Antibody variants against an HTH hxlR-type domain-containing protein

The surface that this antibody Fv covered on its target, an HTH hxlR-type domain-containing protein, ran across several helices and onto the neighbouring strands and loops. It was rich in arginine and lysine, with acidic and hydrophobic side chains among them. All structures and outcomes described here were computed, and none was measured in an assay.

Target sequence: MSEALKVSETVDNFSLCPKFSRTFSVLGQKWNGLIIEVLLNEGSQRFKDLAHNVPKCSDRVLVERLKNLEAEGIVNRLTHPNSSLIEYQLTQKGEALRPVMDAVHEFADCWYTAEK

Starting design: VH: EVQLVESGGGLVQPGGSLRLSCAASGFTFSDDDMNWVRQAPGKGLEWVGEILDFGIDDTTHYAESVKGRFTISRDDSKNSLYLQMNSLKTEDTAVYYCARLESEKGSDGSHGLYSDPWGQGTTVTVSS VL: DIVMTQTPLSLSVTPGQPASISCKSSQSLDESDDYTFLNWVLQKPGQSPQRLIYEASNRDSGVPDRFSGSGSGTDFTLKISRVEAEDVGVYYCMQILDPPTFGQGTKLEIK

Backbone model:
Amino acid sequence: MSEALKVSETVDNFSLCPKFSRTFSVLGQKWNGLIIEVLLNEGSQRFKDLAHNVPKCSDRVLVERLKNLEAEGIVNRLTHPNSSLIEYQLTQKGEALRPVMDAVHEFADCWYTAEK
Amino acid sequence: EVQLVESGGGLVQPGGSLRLSCAASGFTFSDDDMNWVRQAPGKGLEWVGEILDFGIDDTTHYAESVKGRFTISRDDSKNSLYLQMNSLKTEDTAVYYCARLESEKGSDGSHGLYSDPWGQGTTVTVSS
Amino acid sequence: DIVMTQTPLSLSVTPGQPASISCKSSQSLDESDDYTFLNWVLQKPGQSPQRLIYEASNRDSGVPDRFSGSGSGTDFTLKISRVEAEDVGVYYCMQILDPPTFGQGTKLEIK
Repeated sequence: MSEALKVSETVDNFSLCPKFSRTFSVLGQKWNGLIIEVLLNEGSQRFKDLAHNVPKCSDRVLVERLKNLEAEGIVNRLTHPNSSLIEYQLTQKGEALRPVMDAVHEFADCWYTAEK
Repeated sequence: EVQLVESGGGLVQPGGSLRLSCAASGFTFSDDDMNWVRQAPGKGLEWVGEILDFGIDDTTHYAESVKGRFTISRDDSKNSLYLQMNSLKTEDTAVYYCARLESEKGSDGSHGLYSDPWGQGTTVTVSS
Repeated sequence: DIVMTQTPLSLSVTPGQPASISCKSSQSLDESDDYTFLNWVLQKPGQSPQRLIYEASNRDSGVPDRFSGSGSGTDFTLKISRVEAEDVGVYYCMQILDPPTFGQGTKLEIK
């Protein structure tokens, strides 16, 4: 009894953080990281521009991803009065991902250029 | 050359089940969104459902008339799309097409200039 | 769901004359100033559907230049400048912005 309790208390207390899990439920979805990266580097983008910069993402999927990112408060869809122009841009929350994406680049540069 | 061939249609009784197949050739199936569209005799085209390439867990959506009864899946190793139809009703009687409703994109995000083919369709008849 | 409404539902046209088909959507299909999620599809008698126009105004390869698409937002038009016998069939507008939906179809016949 007490020995089994002590083993339970000392061996495996790891629990995945719910906030971390929520973050990766967004960043871990196919295309989201690439869309965010394009918006971080290029600023506001029309849908056509995003489609060109993420060419393997179908237009139908790109629409759904942008809707999801907007619902997550990461992207704004901006319409303009007296214009048919529609743009996507990062929110303040979306811009806060810049250090995260920088760390991804550092990892990639270190580990995927092994002969460089 | 892109080709889509539907099969598995037939006569079933109301409440029965049927599985339709769509064999694809001329493109890599795993990176594409696919759709099922049906046409009841003498009627217009009706979208049935889609399977979207959302990565590891593909996302499916269904028309309200079939939700809960129909399931779309795919097998990338066989380059095939499936429609499992359960609890069939007489109003499900139709020719069923598989289709890629969006043209294949080039590496620069531009759409191809050629028309994507629809399959020839497979006929499902739900009748006593 | 985005509702697509076509008018007219039937056309009877003398060969060589123009034809025009209207399509209205229940909400805007635009995602940029020149990127619209509206296609036109033709189903000829006894055949599978085939796409004619994508992004509202771009003809697919092999589609004759007598076909033209126009419009944006919620209002779209398909025009045939000179109808030929081979143009008979049912024309559908279709949106792919949201889960896809079709108009009711417009049957084109030769007088």

Numbering is sequential along each chain and follows no antibody scheme. At the start, the heavy chain lay mainly along target P55 to R65, while the light chain covered target R46 to K48, D59, V63, K67, R77 and Y88. Each candidate was built on the working design, the best up to that point, and compared with it.

1. Heavy-chain D33P ranked higher than the start and became the working design. The CDR-H1 aspartate had hydrogen-bonded to target S58, whereas proline rested against both S58 and V61. That nonpolar fit apparently outweighed the loss of this bond and of another, between heavy-chain H111 and target D59.

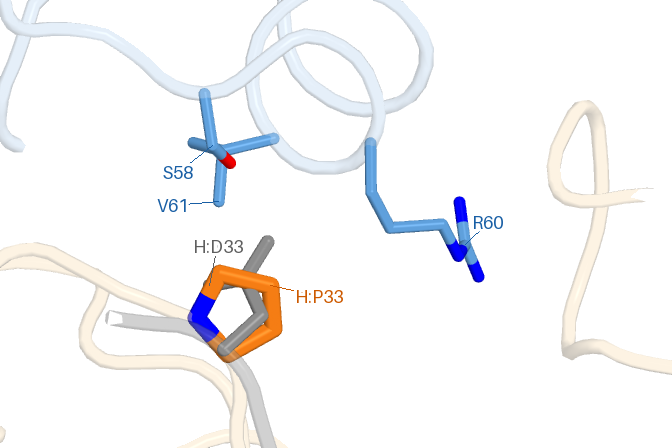
Heavy-chain D33P beside target S58, R60 and V61, with the old side chain gray, the new one orange and the target residues blue. These views use one predicted model apiece and draw its polar contacts as dashes; the text counts only contacts that most of the models share.

2. Heavy-chain E50V + light-chain L97R came out behind in the prediction and was dropped. In CDR-H2, valine gave up the salt bridge to target R60. In CDR-L3, a leucine lying against target V63 became a positive charge near target K67 and R77. Either could have hurt, and the pairing did not separate them.

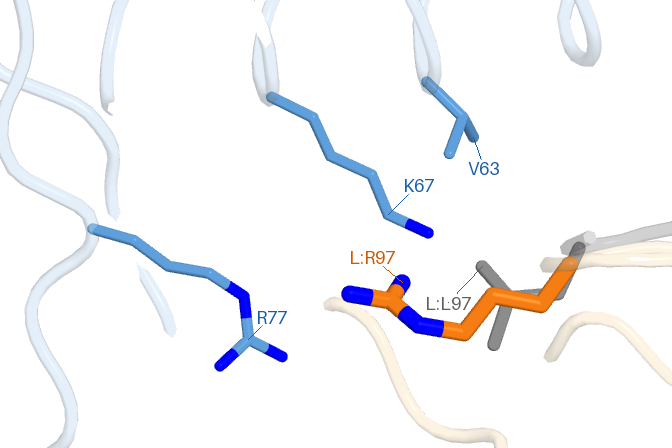
Light-chain L97R with target V63, K67 and R77.

3. With light-chain I96Y the modelled interface improved, and the change was carried forward. Isoleucine in CDR-L3 had only grazed target R60, but tyrosine packed against it, and heavy-chain H111 regained its hydrogen bond to target D59. An aromatic ring offers arginine a broad face to lie on, which may explain the gain.

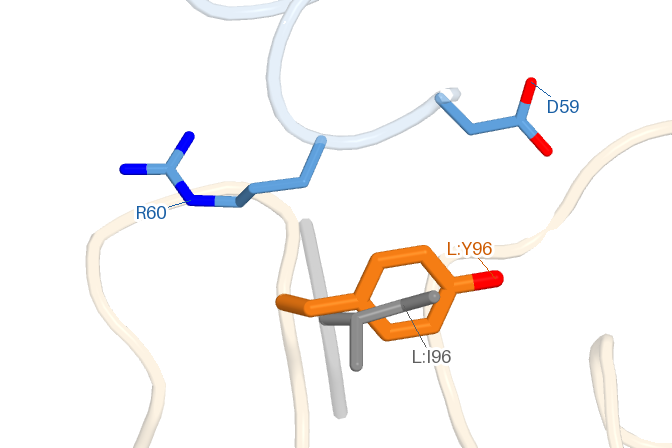
Light-chain I96Y with target D59 and R60.

4. Light-chain E55D was predicted to bind more weakly and was set aside. In the working design this CDR-L2 glutamate formed a salt bridge with target K48 while sitting near target D59. The shorter aspartate lost the attraction and kept the repulsion. That may have contributed, although light-chain D34 picked up K48 and several other contacts shifted.

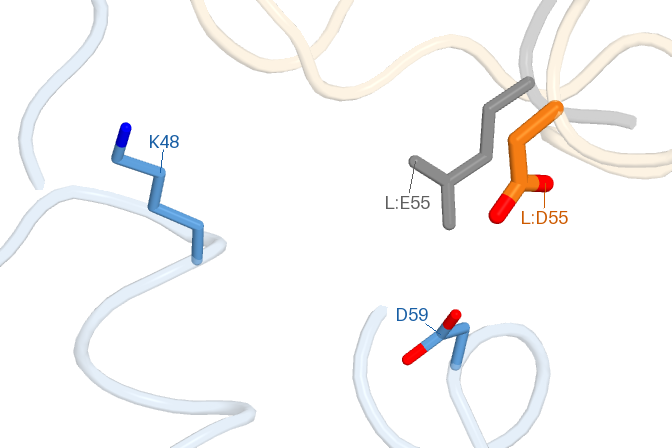
Light-chain E55D near target K48 and D59.

5. Heavy-chain E102Y ranked about level, so the working design stood. The CDR-H3 glutamate had touched target S58 and hydrogen-bonded to the backbone of D59 and R60, at the price of bringing its charge near D59. Tyrosine simply leaned on R60. New packing and relief from repulsion perhaps balanced the lost bonds.

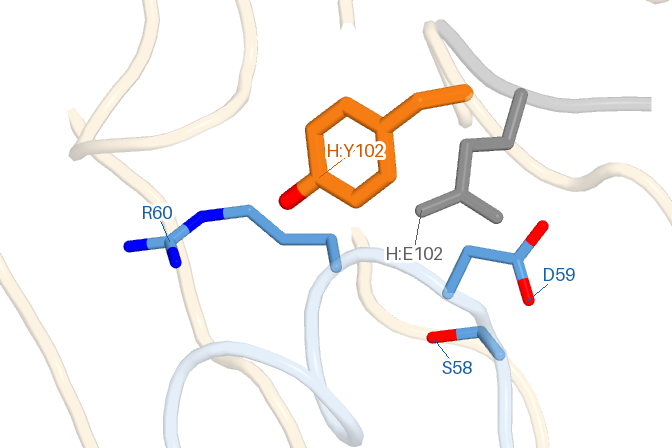
Heavy-chain E102Y with target S58, D59 and R60.

6. Heavy-chain E50A + light-chain Y96Q ranked far lower and was discarded. Alanine could not form the salt bridge to target R60, and glutamine scarcely reached that arginine where the tyrosine had packed. Stripping R60 of both partners probably caused the fall, though neither change could be blamed alone.

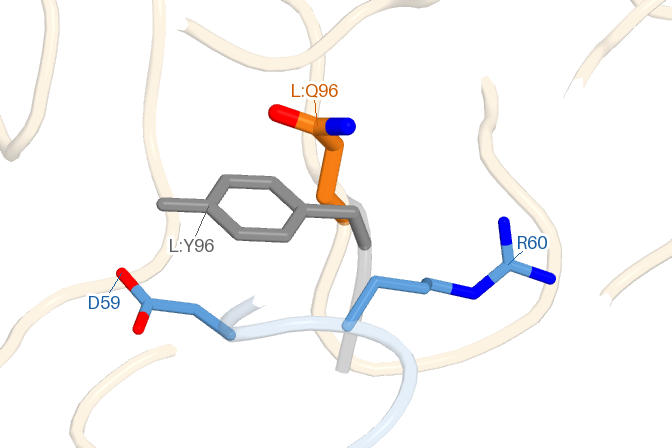
Light-chain Y96Q beside target D59 and R60.

7. Light-chain Y35N came out behind in the prediction, and tyrosine stayed. Its ring in CDR-L1 had lain against target F47 and D59, with a hydrogen bond to D59. Asparagine kept F47 but turned to target K48, touching it and bonding to its backbone. This seemed a poor exchange for an aromatic ring and a hold on D59.

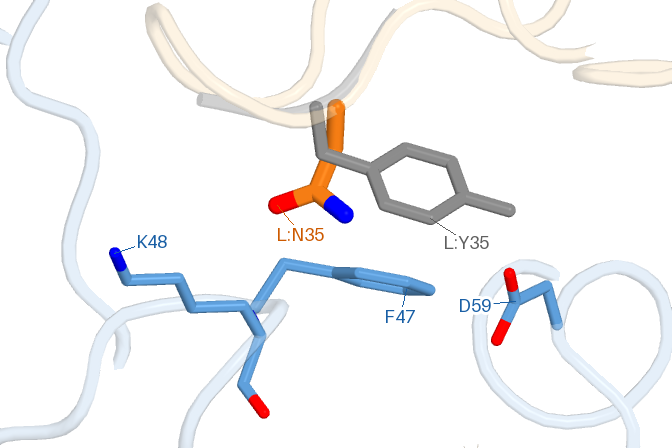
Light-chain Y35N with target F47, K48 and D59.

8. With light-chain S32Q the modelled interface deteriorated sharply, and the candidate was dropped. The CDR-L1 serine had nestled against target R46 and hydrogen-bonded to the backbone of I86. Glutamine brushed target R46, F47, K48, S84 and I86 without settling on any, suggesting that the backbone bond needed a short side chain.

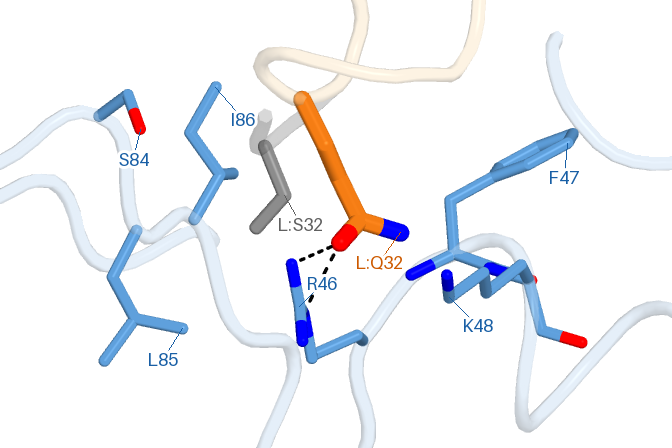
Light-chain S32Q among target R46, F47, K48, S84, L85 and I86.

9. Heavy-chain L52P + light-chain D34E was predicted to bind much more weakly, and neither change was kept. Proline removed the leucine's contact with target E64 and may also have strained CDR-H2. In CDR-L1, glutamate preserved the salt bridge to target R46 but no longer lay against K48. How the penalty divided between them was unresolved.

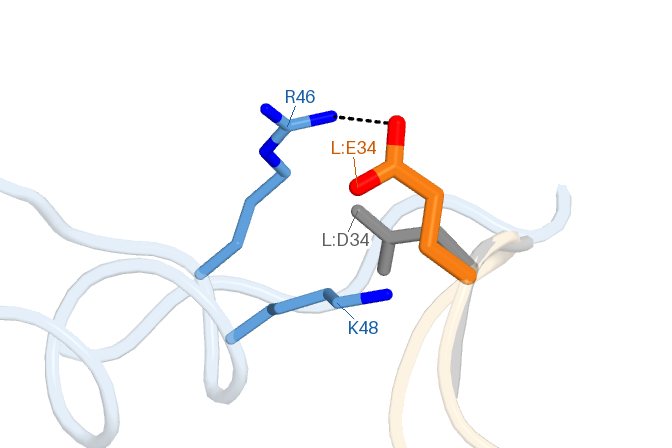
Light-chain D34E beside target R46 and K48.

10. Light-chain S32Y ranked far lower, leaving serine in place. Tyrosine found new packing on target F47, V63 and Y88 but abandoned R46 and the I86 backbone. Next door, light-chain E31 lost its contact with target F47 and its hydrogen bond to Y88. As with glutamine, a larger residue seemed unable to reproduce the serine's close fit.

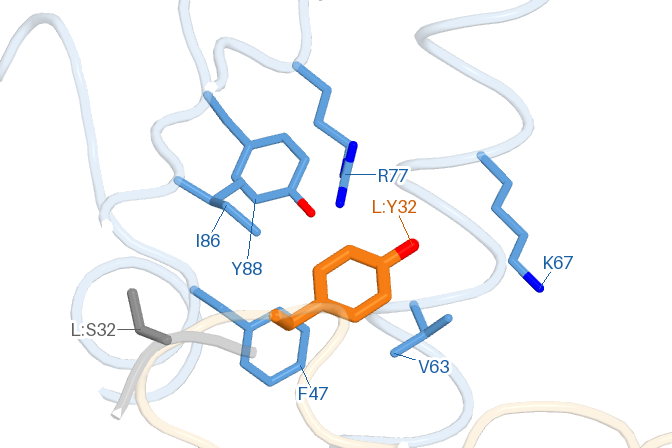
Light-chain S32Y, with the old binder laid onto the new pose, among target F47, V63, K67, R77, I86 and Y88.

11. Heavy-chain D53W fell behind the working design in the prediction and was not retained. The CDR-H2 aspartate, paired with target K30 at the start, by now formed a salt bridge with R65. Tryptophan merely skimmed K30, so its bulk apparently bought nothing to replace the charge pair.

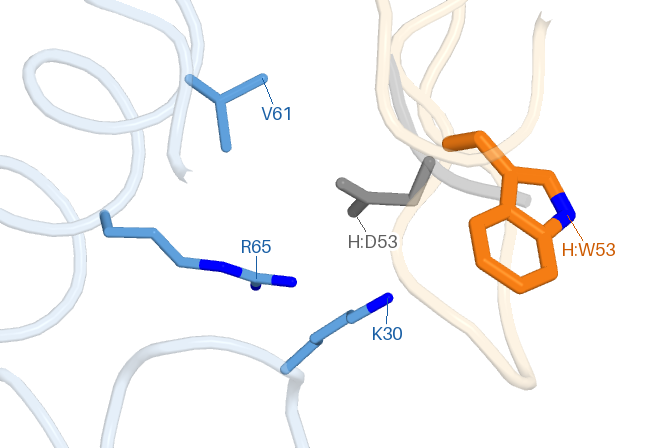
Heavy-chain D53W with target K30, V61 and R65.

12. Heavy-chain E102D + light-chain L97N was predicted to bind more tightly and became the working design. Aspartate traded the glutamate's bonds to the target backbone for a hydrogen bond to S58, while remaining near D59. Asparagine kept the bonds from its own backbone to target R60 and K67 and added a side-chain hydrogen bond to K67. Both were plausible gains, and the credit belonged to the pair.

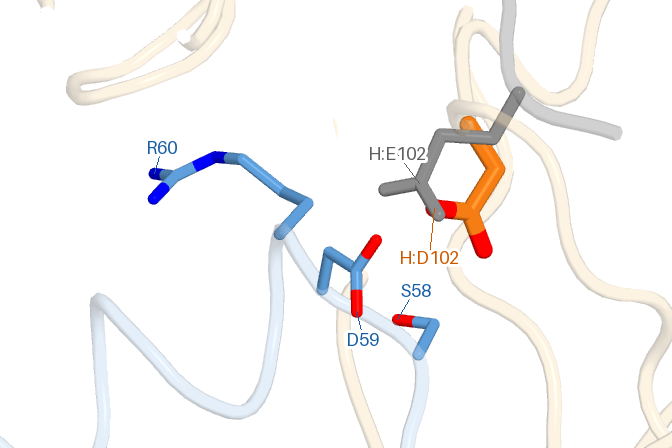
Heavy-chain E102D beside target S58, D59 and R60.

13. Light-chain E55Y came out far behind in the prediction and was set aside. The glutamate now showed only an unfavorable approach to target D59, whereas tyrosine touched D59 and hydrogen-bonded to it, so the local contacts did not explain the result. The cost may have lain elsewhere: heavy-chain K105 lost its salt bridge to target D59, and light-chain S32 its bond to target I86.

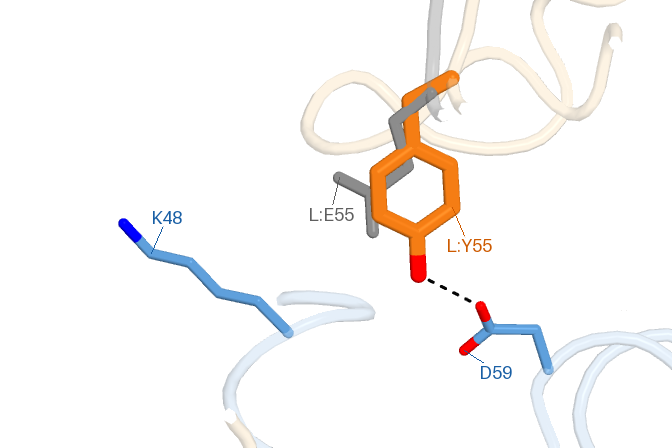
Light-chain E55Y with target K48 and D59.

14. Light-chain D34G made the modelled interface deteriorate greatly, so aspartate remained. It had formed a salt bridge with target R46 and held K48 through packing and a backbone hydrogen bond. Glycine made no lasting contact and may have loosened the loop. Light-chain D33 took over R46, evidently without making up the loss.

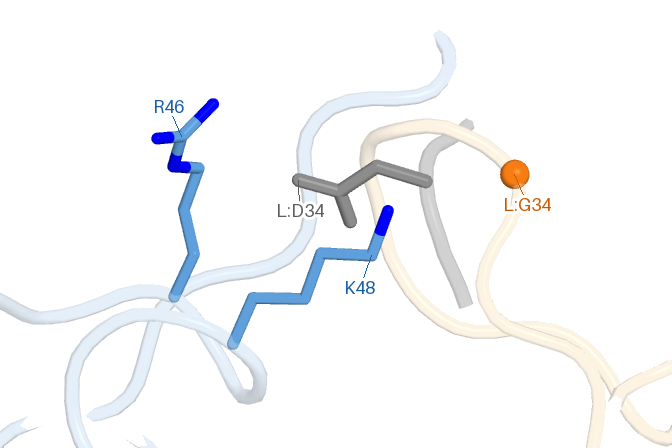
Light-chain D34G near target R46 and K48.

15. Light-chain N97D left the ranking essentially unchanged, and asparagine was retained. The backbone bonds to target R60 and K67 persisted, while the side-chain hydrogen bond to K67 became a salt bridge. A neutral polar partner appeared to serve that lysine about as well as a charged one.

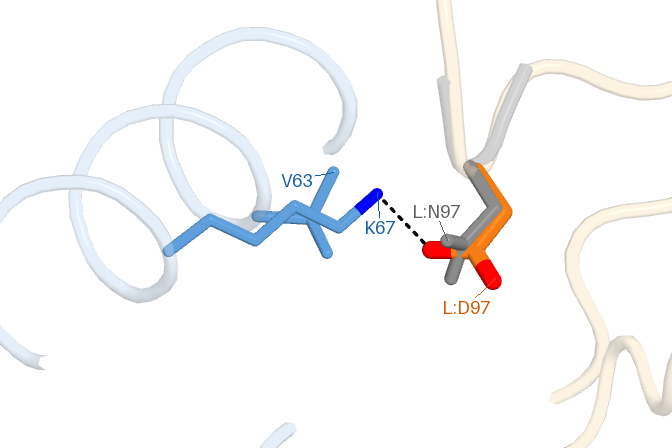
Light-chain N97D with target V63 and K67.

16. Heavy-chain E50M was predicted to bind far more weakly and was discarded. Methionine still touched target R60 but could not pair with its charge, and light-chain Y96 also lost its packing there. Made alone, this change supported what the valine and alanine candidates had suggested: R60 favored an acid at this position.

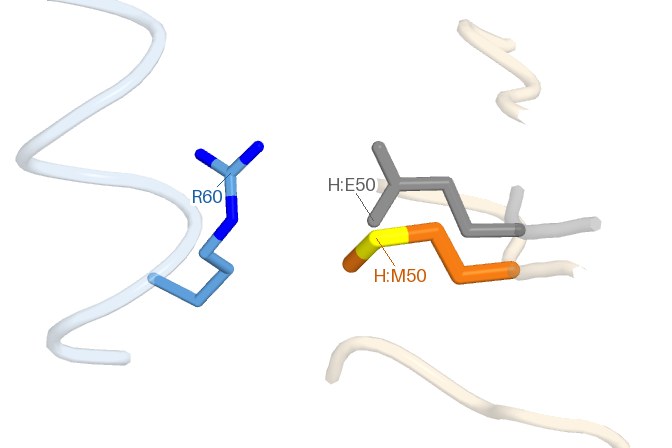
Heavy-chain E50M beside target R60.

17. Heavy-chain D53I ranked far lower and was not adopted. Isoleucine exchanged the salt bridge to target R65 for contact with V61. Heavy-chain P33 also slipped off target S58, and light-chain Y96 and N97 lost contacts with target R60. Together with the tryptophan result, this implied that hydrophobic bulk was no substitute for the charge.

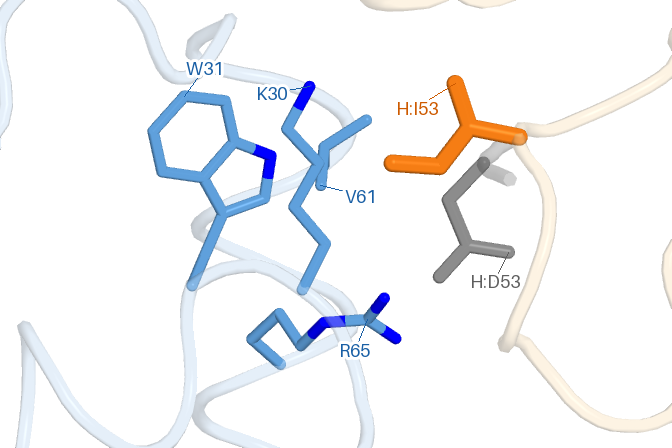
Heavy-chain D53I with target K30, W31, V61 and R65.

The best design overall was candidate 12, which carried heavy-chain D33P + E102D and light-chain I96Y + L97N. It ranked far higher than the start, and its interface was predicted with confidence.

Final design: VH: EVQLVESGGGLVQPGGSLRLSCAASGFTFSDDPMNWVRQAPGKGLEWVGEILDFGIDDTTHYAESVKGRFTISRDDSKNSLYLQMNSLKTEDTAVYYCARLDSEKGSDGSHGLYSDPWGQGTTVTVSS VL: DIVMTQTPLSLSVTPGQPASISCKSSQSLDESDDYTFLNWVLQKPGQSPQRLIYEASNRDSGVPDRFSGSGSGTDFTLKISRVEAEDVGVYYCMQYNDPPTFGQGTKLEIK

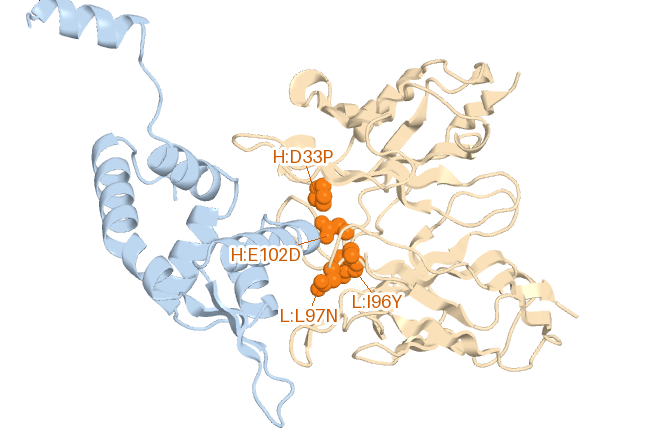
The whole final complex, with the target pale blue, the binder pale orange and the side chains that differ from the start as orange spheres.

Taken together, the predictions favored a binder that met this target's basic residues with well-placed acids: heavy-chain E50 at target R60, heavy-chain D53 at target R65 and light-chain D34 at target R46. Around those pairs they favored close packing, with proline at heavy-chain 33 against target S58 and V61, tyrosine at light-chain 96 on target R60, and tyrosine at light-chain 35 across target F47 and D59. Light-chain 32 did best as a small serine bonded to the target's I86 backbone, and light-chain 55 as glutamate, for less clear reasons.

Heavy-chain 102 and light-chain 97 were more tolerant. Aspartate and asparagine there were favored as a pair, and either asparagine or aspartate suited target K67. Heavy-chain K105 and light-chain E31, F37 and D98 also engaged the target in the model but were never varied. The predictions argued against replacing the paired acids with hydrophobic residues or glycine, enlarging light-chain S32, or trading the tyrosines for smaller amides, even where the substitute made new contacts of its own.